Designing a minibinder against a head decoration protein

The target is a head decoration protein: MSNFIGANVTNVTKKNQSDVVIKKVISTVANVTLPEGEEVLEPGQVLVTMNGGATFDVAAVDAEANGILCEALTATGDAEVLLIGVVREKYLTGLDVSHKEHLFANKIILK

The starting binder has 69 residues: SDFEFDEDAREIFRELRQLFREFGGEFDESFGSVFRMLLDIYRRNPRRLRFPRDYRDDLREIFREYRRS

Here is the predicted structure of the unmutated complex.
Amino acid sequence: MSNFIGANVTNVTKKNQSDVVIKKVISTVANVTLPEGEEVLEPGQVLVTMNGGATFDVAAVDAEANGILCEALTATGDAEVLLIGVVREKYLTGLDVSHKEHLFANKIILK
Amino acid sequence: SDFEFDEDAREIFRELRQLFREFGGEFDESFGSVFRMLLDIYRRNPRRLRFPRDYRDDLREIFREYRRS
Repeated sequence: MSNFIGANVTNVTKKNQSDVVIKKVISTVANVTLPEGEEVLEPGQVLVTMNGGATFDVAAVDAEANGILCEALTATGDAEVLLIGVVREKYLTGLDVSHKEHLFANKIILK
Repeated sequence: SDFEFDEDAREIFRELRQLFREFGGEFDESFGSVFRMLLDIYRRNPRRLRFPRDYRDDLREIFREYRRS
């Protein structure tokens, strides 16, 4: 009982795009960074780009946000990111109160 | 197929410019920023932008939502 108890939890990607994204109006395929120490980013992860949508990073607390991850990310690489649309607020990951006005200004409506 | 895709892309961005211009007076900086990002993505690789078939109706609905607020 020494080597696997609690080390392997259920797959954290059980949430899917249809649970998070109500309406996908415009999205992009872009490089998304998986932060060091993270095994996966779920659909609904709040993201930010500072280079015109070429790459996205996890949005920091008290900072800008302008994208929502549409699919699970298990390694840094290309993934679909919502740019304009409607999402379910309760299924977002990493949402900070500071992000809401930025998402709204970028035409991502939280329901 | 390639020629038709390019015409569709030009029409999409012309329509986006028109829609953003119509609403830009109320949301000037944010609308301009989103449009520039979309244009930057398109100029790098237009195939990376995803537009569902009914994106025009969806955009109009988004803009109506902002007008109600």

The site centres on the target strands around K23 to V29 and L83 to V86, flanked by the G52 to A54 loop and by F104 to K111. The binder meets it mainly with its second and third helices and the short strand and loops between them. All structures and binding outcomes here are computed predictions, with nothing measured in an assay. Each trial mutates the incumbent, the best binder so far.

1. Binder Y66, in the third helix, rests on target F104 and K107, while the terminal S69 grazes target F104. If we make Y66W/S69Q, does binding suffer? Result: No, predicted binding improves, and this becomes the incumbent. W66 keeps both contacts, reaches target I109 and hydrogen-bonds to the backbone of target F104, against which Q69 also settles. Fuller coverage of this patch may help, though neither mutation is tested alone.

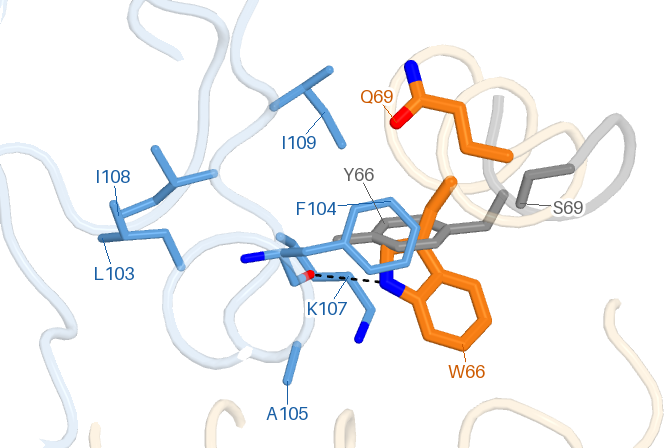
Y66W/S69Q near target F104, K107 and I109, with old side chains gray, new ones orange and target residues blue. Only one of the repeated predictions is pictured each time, with dashes for its possible hydrogen bonds; some don't hold up in repeat predictions, and the text doesn't count them.

2. Binder loop residue R48 makes backbone hydrogen bonds with target T28 and V29 and a salt bridge with target D78; its strand neighbour L49 makes only glancing contact. Does R48E/L49S weaken the binder? Result: Yes, it is predicted to be far weaker. E48 still holds target V29 but loses the links to T28 and D78. Placing an acid near an aspartate probably hurts, and S49 may contribute.

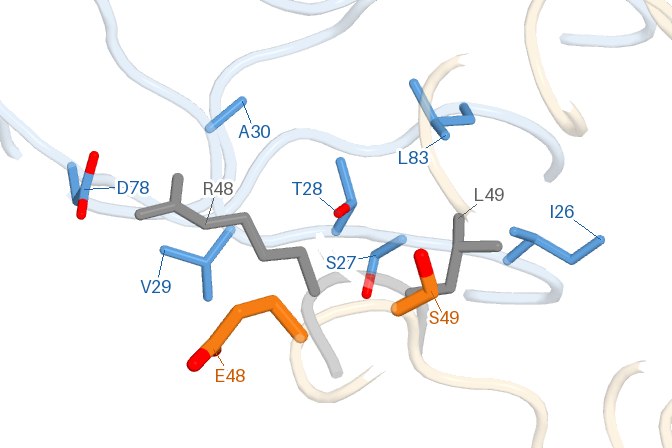
R48E/L49S near target T28, V29 and D78.

3. In the binder's second helix, I41 touches target T28 and G53, and R44 contacts target G52 and A54. In the third, L59 lies against target V25 and I84. Is I41F/R44V/L59W poorer than the incumbent? Result: Yes, far poorer in the prediction. No reliable bound arrangement emerges, so contacts cannot explain the loss, though two bulky rings might crowd the interface.

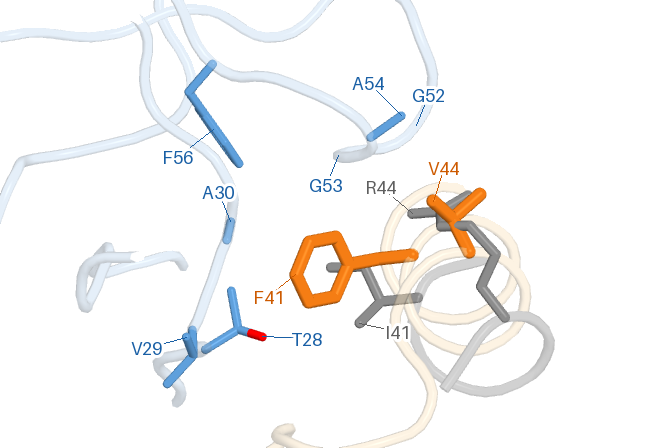
I41F/R44V near target T28, G52, G53 and A54.

4. Binder F31, in the second helix, brushes target K107, and E61, in the third, forms a salt bridge with target K23. Does F31Y/E61G make the binder less sticky? Result: No, it is predicted to be about equally sticky, and the incumbent stays. Neither new residue keeps a steady target contact, suggesting that this salt bridge is dispensable.

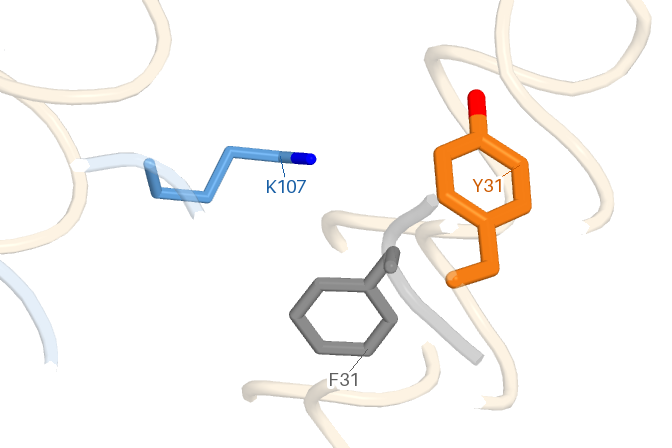
F31Y near target K107.

5. Binder F51, on the strand, touches target I26, the following P52 touches target V25, and Q69 touches target F104. What verdict would you give F51E/P52L/Q69I? Result: Strongly unfavourable; predicted binding falls sharply. The binder cannot be placed with confidence. A charge beside the hydrophobic target I26 is one possible cause.

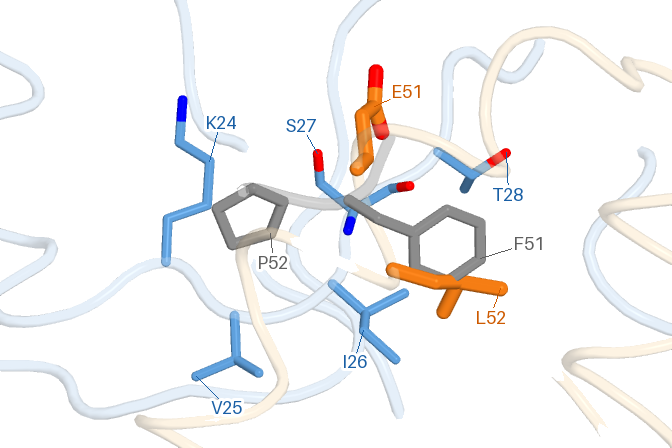
F51E/P52L, laid onto the earlier design's pose, near target V25 and I26.

6. Binder S30, in the second helix, contacts target A105 and hydrogen-bonds to target K107. In the third, I62 covers target V25, I84 and G85, while E65 touches target I109 and pairs with target K111. Is S30T/I62S/E65D harmful or helpful? Result: Harmful, the prediction says. T30 loses the hydrogen bond, S62 hardly reaches the target, and the shorter D65 makes no lasting contact. Any of these losses could matter.

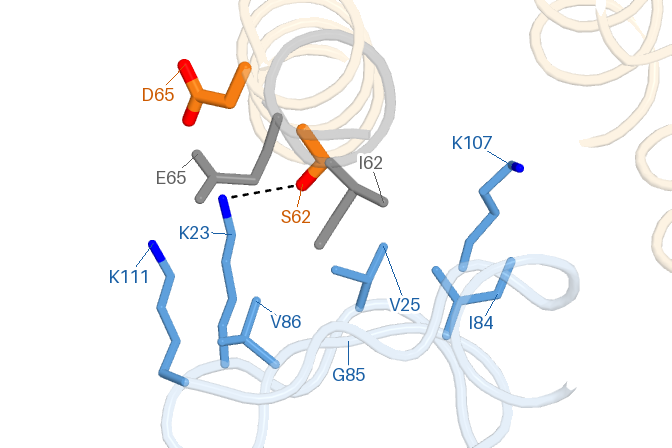
I62S/E65D near target V25, I84, G85 and K111.

7. Binder D40, in the second helix, skims target G52, and I62 still covers target V25, I84 and G85. Would binding suffer with D40S/I62V? Result: No, predicted binding improves, and both mutations are kept. S40 remains marginal, V62 retains only target G85, and binder R48 regains packing against target V29. These contacts do not clearly explain the gain, although valine, unlike serine, keeps position 62 hydrophobic.

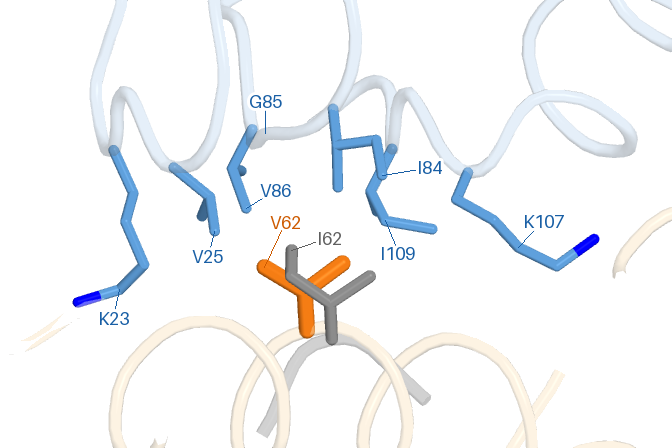
I62V near target V25, I84 and G85.

8. Binder S40 scarcely meets target G52, whereas R48 engages target T28, V29 and D78. Can you tell whether S40L/R48L weakens the binder? Result: Yes, it is predicted to be weaker. L40 adds little contact, and L48 stays on target V29 without the bonds to T28 and D78. As in trial 2, losing the arginine is a likely cost.

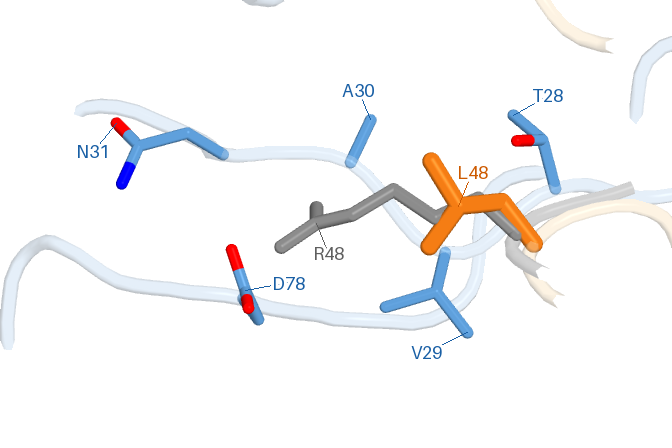
R48L near target T28, V29 and D78.

9. Binder I41 sits against target T28 and G53, and R48 pairs with target D78. Is I41Q/R48H a poorer binder than the incumbent? Result: Yes, poorer as modelled. Q41 keeps its packing and adds a hydrogen bond to target T28, but H48 loses target T28 and D78. Histidine, shorter and mostly uncharged, seems an inadequate substitute for arginine, though a polar residue at 41 may also hurt.

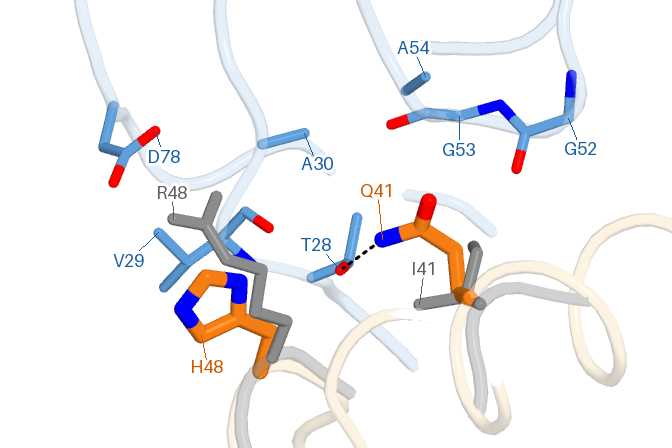
I41Q/R48H near target T28, V29, G53 and D78.

10. Binder R50 lies against target S27, their backbones hydrogen-bonded, and I41 touches target T28 and G53. Is the binder less sticky with I41L/R50A? Result: Yes, predicted to be much less sticky. L41 keeps the same partners and A50 keeps the backbone bond, but packing on target S27 goes, as does one bond from binder R48 to target V29. Such modest changes do not fully explain so large a drop.

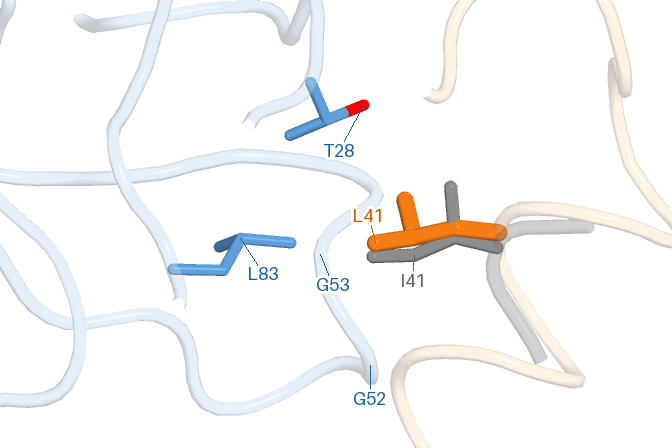
I41L near target T28, G53 and L83.

11. Binder F31 leans on target K107, L59 nestles among target V25, I26 and I84, and E61 pairs with target K23. What is your verdict on F31G/L59K/E61Y? Result: Very unfavourable; computed binding drops steeply. Y61 contacts target K23, V86 and K111, but K59 keeps only target V25, and binder S30 loses its contacts. Lysine probably suits the hydrophobic patch badly, and glycine may loosen the second helix.

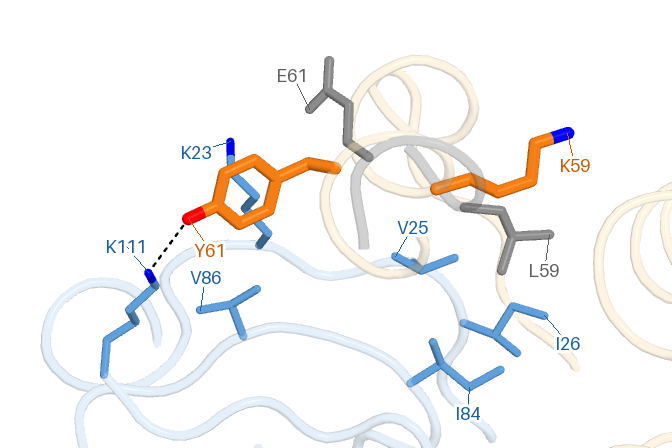
L59K/E61Y near target K23, V25, I84 and K111.

12. Again binder I41 rests on target T28 and G53, and E61 pairs with target K23. Does I41S/E61W help or harm? Result: It does great harm to predicted binding. S41 trades its packing for a hydrogen bond to the backbone of target G52, and W61 lies on target K23 and V86. Since E61 seems dispensable in trial 4, suspicion falls on losing isoleucine, though the bulky tryptophan could share the blame.

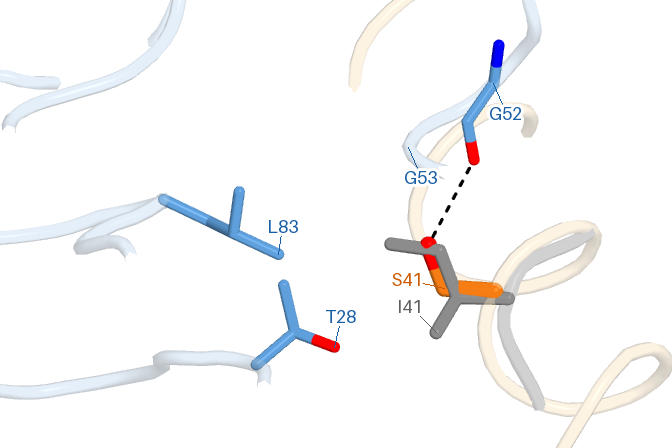
I41S near target T28, G52 and G53.

13. Binder L16, in the first helix, just reaches target I26, while V34, in the second, touches target I84 and N106. If we make L16V/V34N, does binding suffer? Result: No, it is predicted to improve, giving a new incumbent. V16 stays peripheral, N34 keeps target N106, and binder F20 now meets target I84. Asparagine may suit its polar neighbour, but the contacts offer no clear explanation.

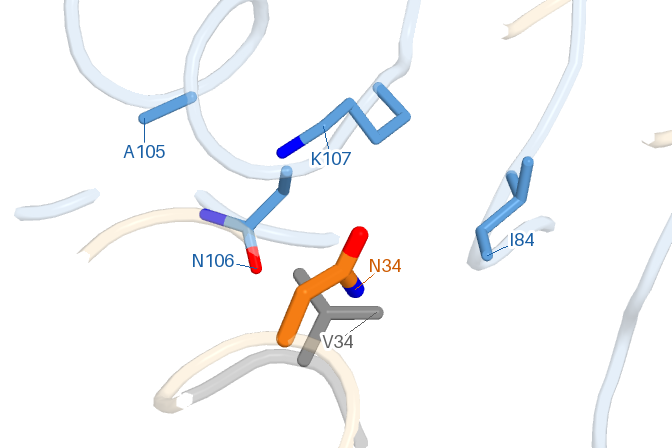
V34N near target I84, N106 and K107.

14. Binder P52 touches target V25. In the third helix, F63 touches target K107, and W66 contacts target K107 and F104, hydrogen-bonding to the latter. Does P52S/F63L/W66Y weaken the binder? Result: No, it is predicted to be stronger, and all three mutations carry forward. L63 and Y66 keep the packing, without tryptophan's hydrogen bond. S52 bonds backbone to backbone with target V25, plausibly because serine has the amide hydrogen that proline lacks. Binder S30 and N34 gain bonds to the backbones of target A105 and N106, and R50 pairs with target E80, so the credit may be shared.

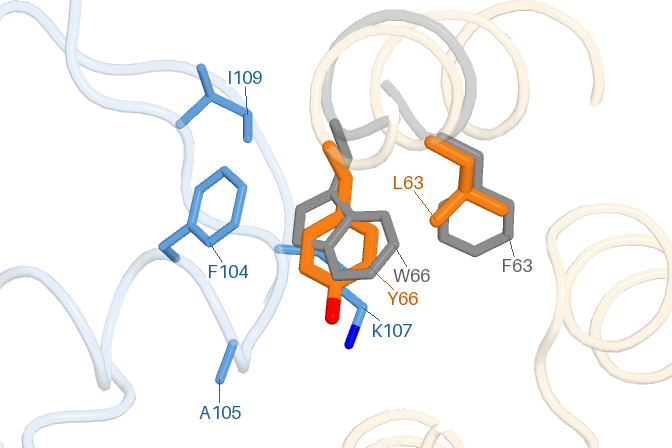
F63L/W66Y near target F104 and K107.

15. Binder L49 lightly touches target I26, S27 and L83, and S52 bonds to target V25. Is L49H/S52Y poorer than the incumbent? Result: Yes, far poorer by prediction. H49 meets target T28, and Y52 reaches target K24, S27 and E80, but the backbone bond to V25 disappears. The new side-chain contacts apparently fail to make up for disturbed pairing along the strand.

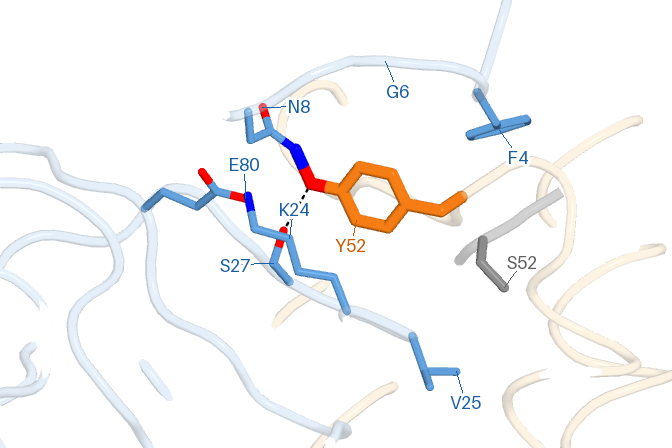
S52Y near target K24, V25, S27 and E80.

16. Binder N34 hydrogen-bonds to target K107 and the backbone of target N106, while Y66 rests on target F104 and K107. Does N34V/Y66F leave the binder less sticky? Result: Yes, much less sticky as computed. V34 regains target I84 but loses both hydrogen bonds, whereas F66 keeps its partners. Together with trial 13, this suggests that asparagine matters at 34, although neither trial isolates it.

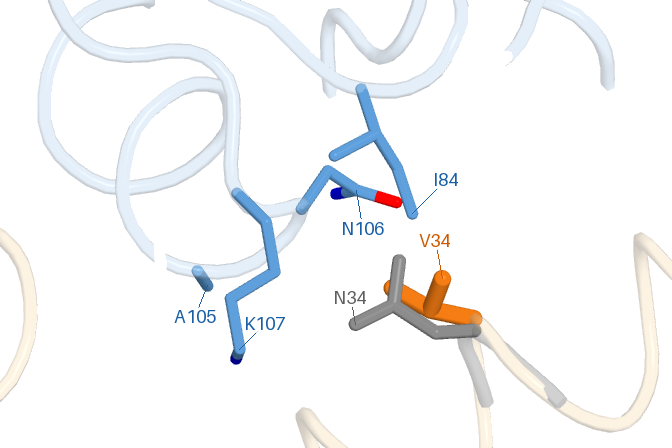
N34V near target I84, N106 and K107.

The best design comes from trial 14, carries L16V/V34N/D40S/P52S/I62V/F63L/S69Q, and is predicted to bind far better than the start: SDFEFDEDAREIFREVRQLFREFGGEFDESFGSNFRMLLSIYRRNPRRLRFSRDYRDDLREVLREYRRQ

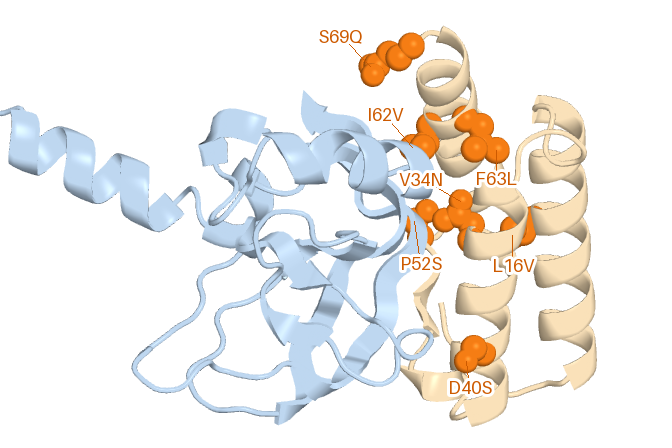
The final complex, with the target pale blue, the binder pale orange and side chains that differ from the start as orange spheres.

What, then, does this target want? Because the mutations come in groups, preferences at single positions are inferences. The predictions favour backbone pairing from binder positions 48, 50 and 52 to target V29, S27 and V25, with serine at 52 and arginines at 48 and 50 to meet target D78 and E80. They also favour a hydrophobic centre: binder L38 and F51 on target I26, I41 on target T28 and G53, L59 on target V25 and I84, and a compact valine at 62.

Around target F104 to K107, the predictions favour small hydrogen-bonding residues, binder S30 and N34, alongside tyrosine or tryptophan at 66. They disfavour charges in the hydrophobic centre, serine at 62, bulky residues at 52, and every tested variant that replaces binder I41 or R48.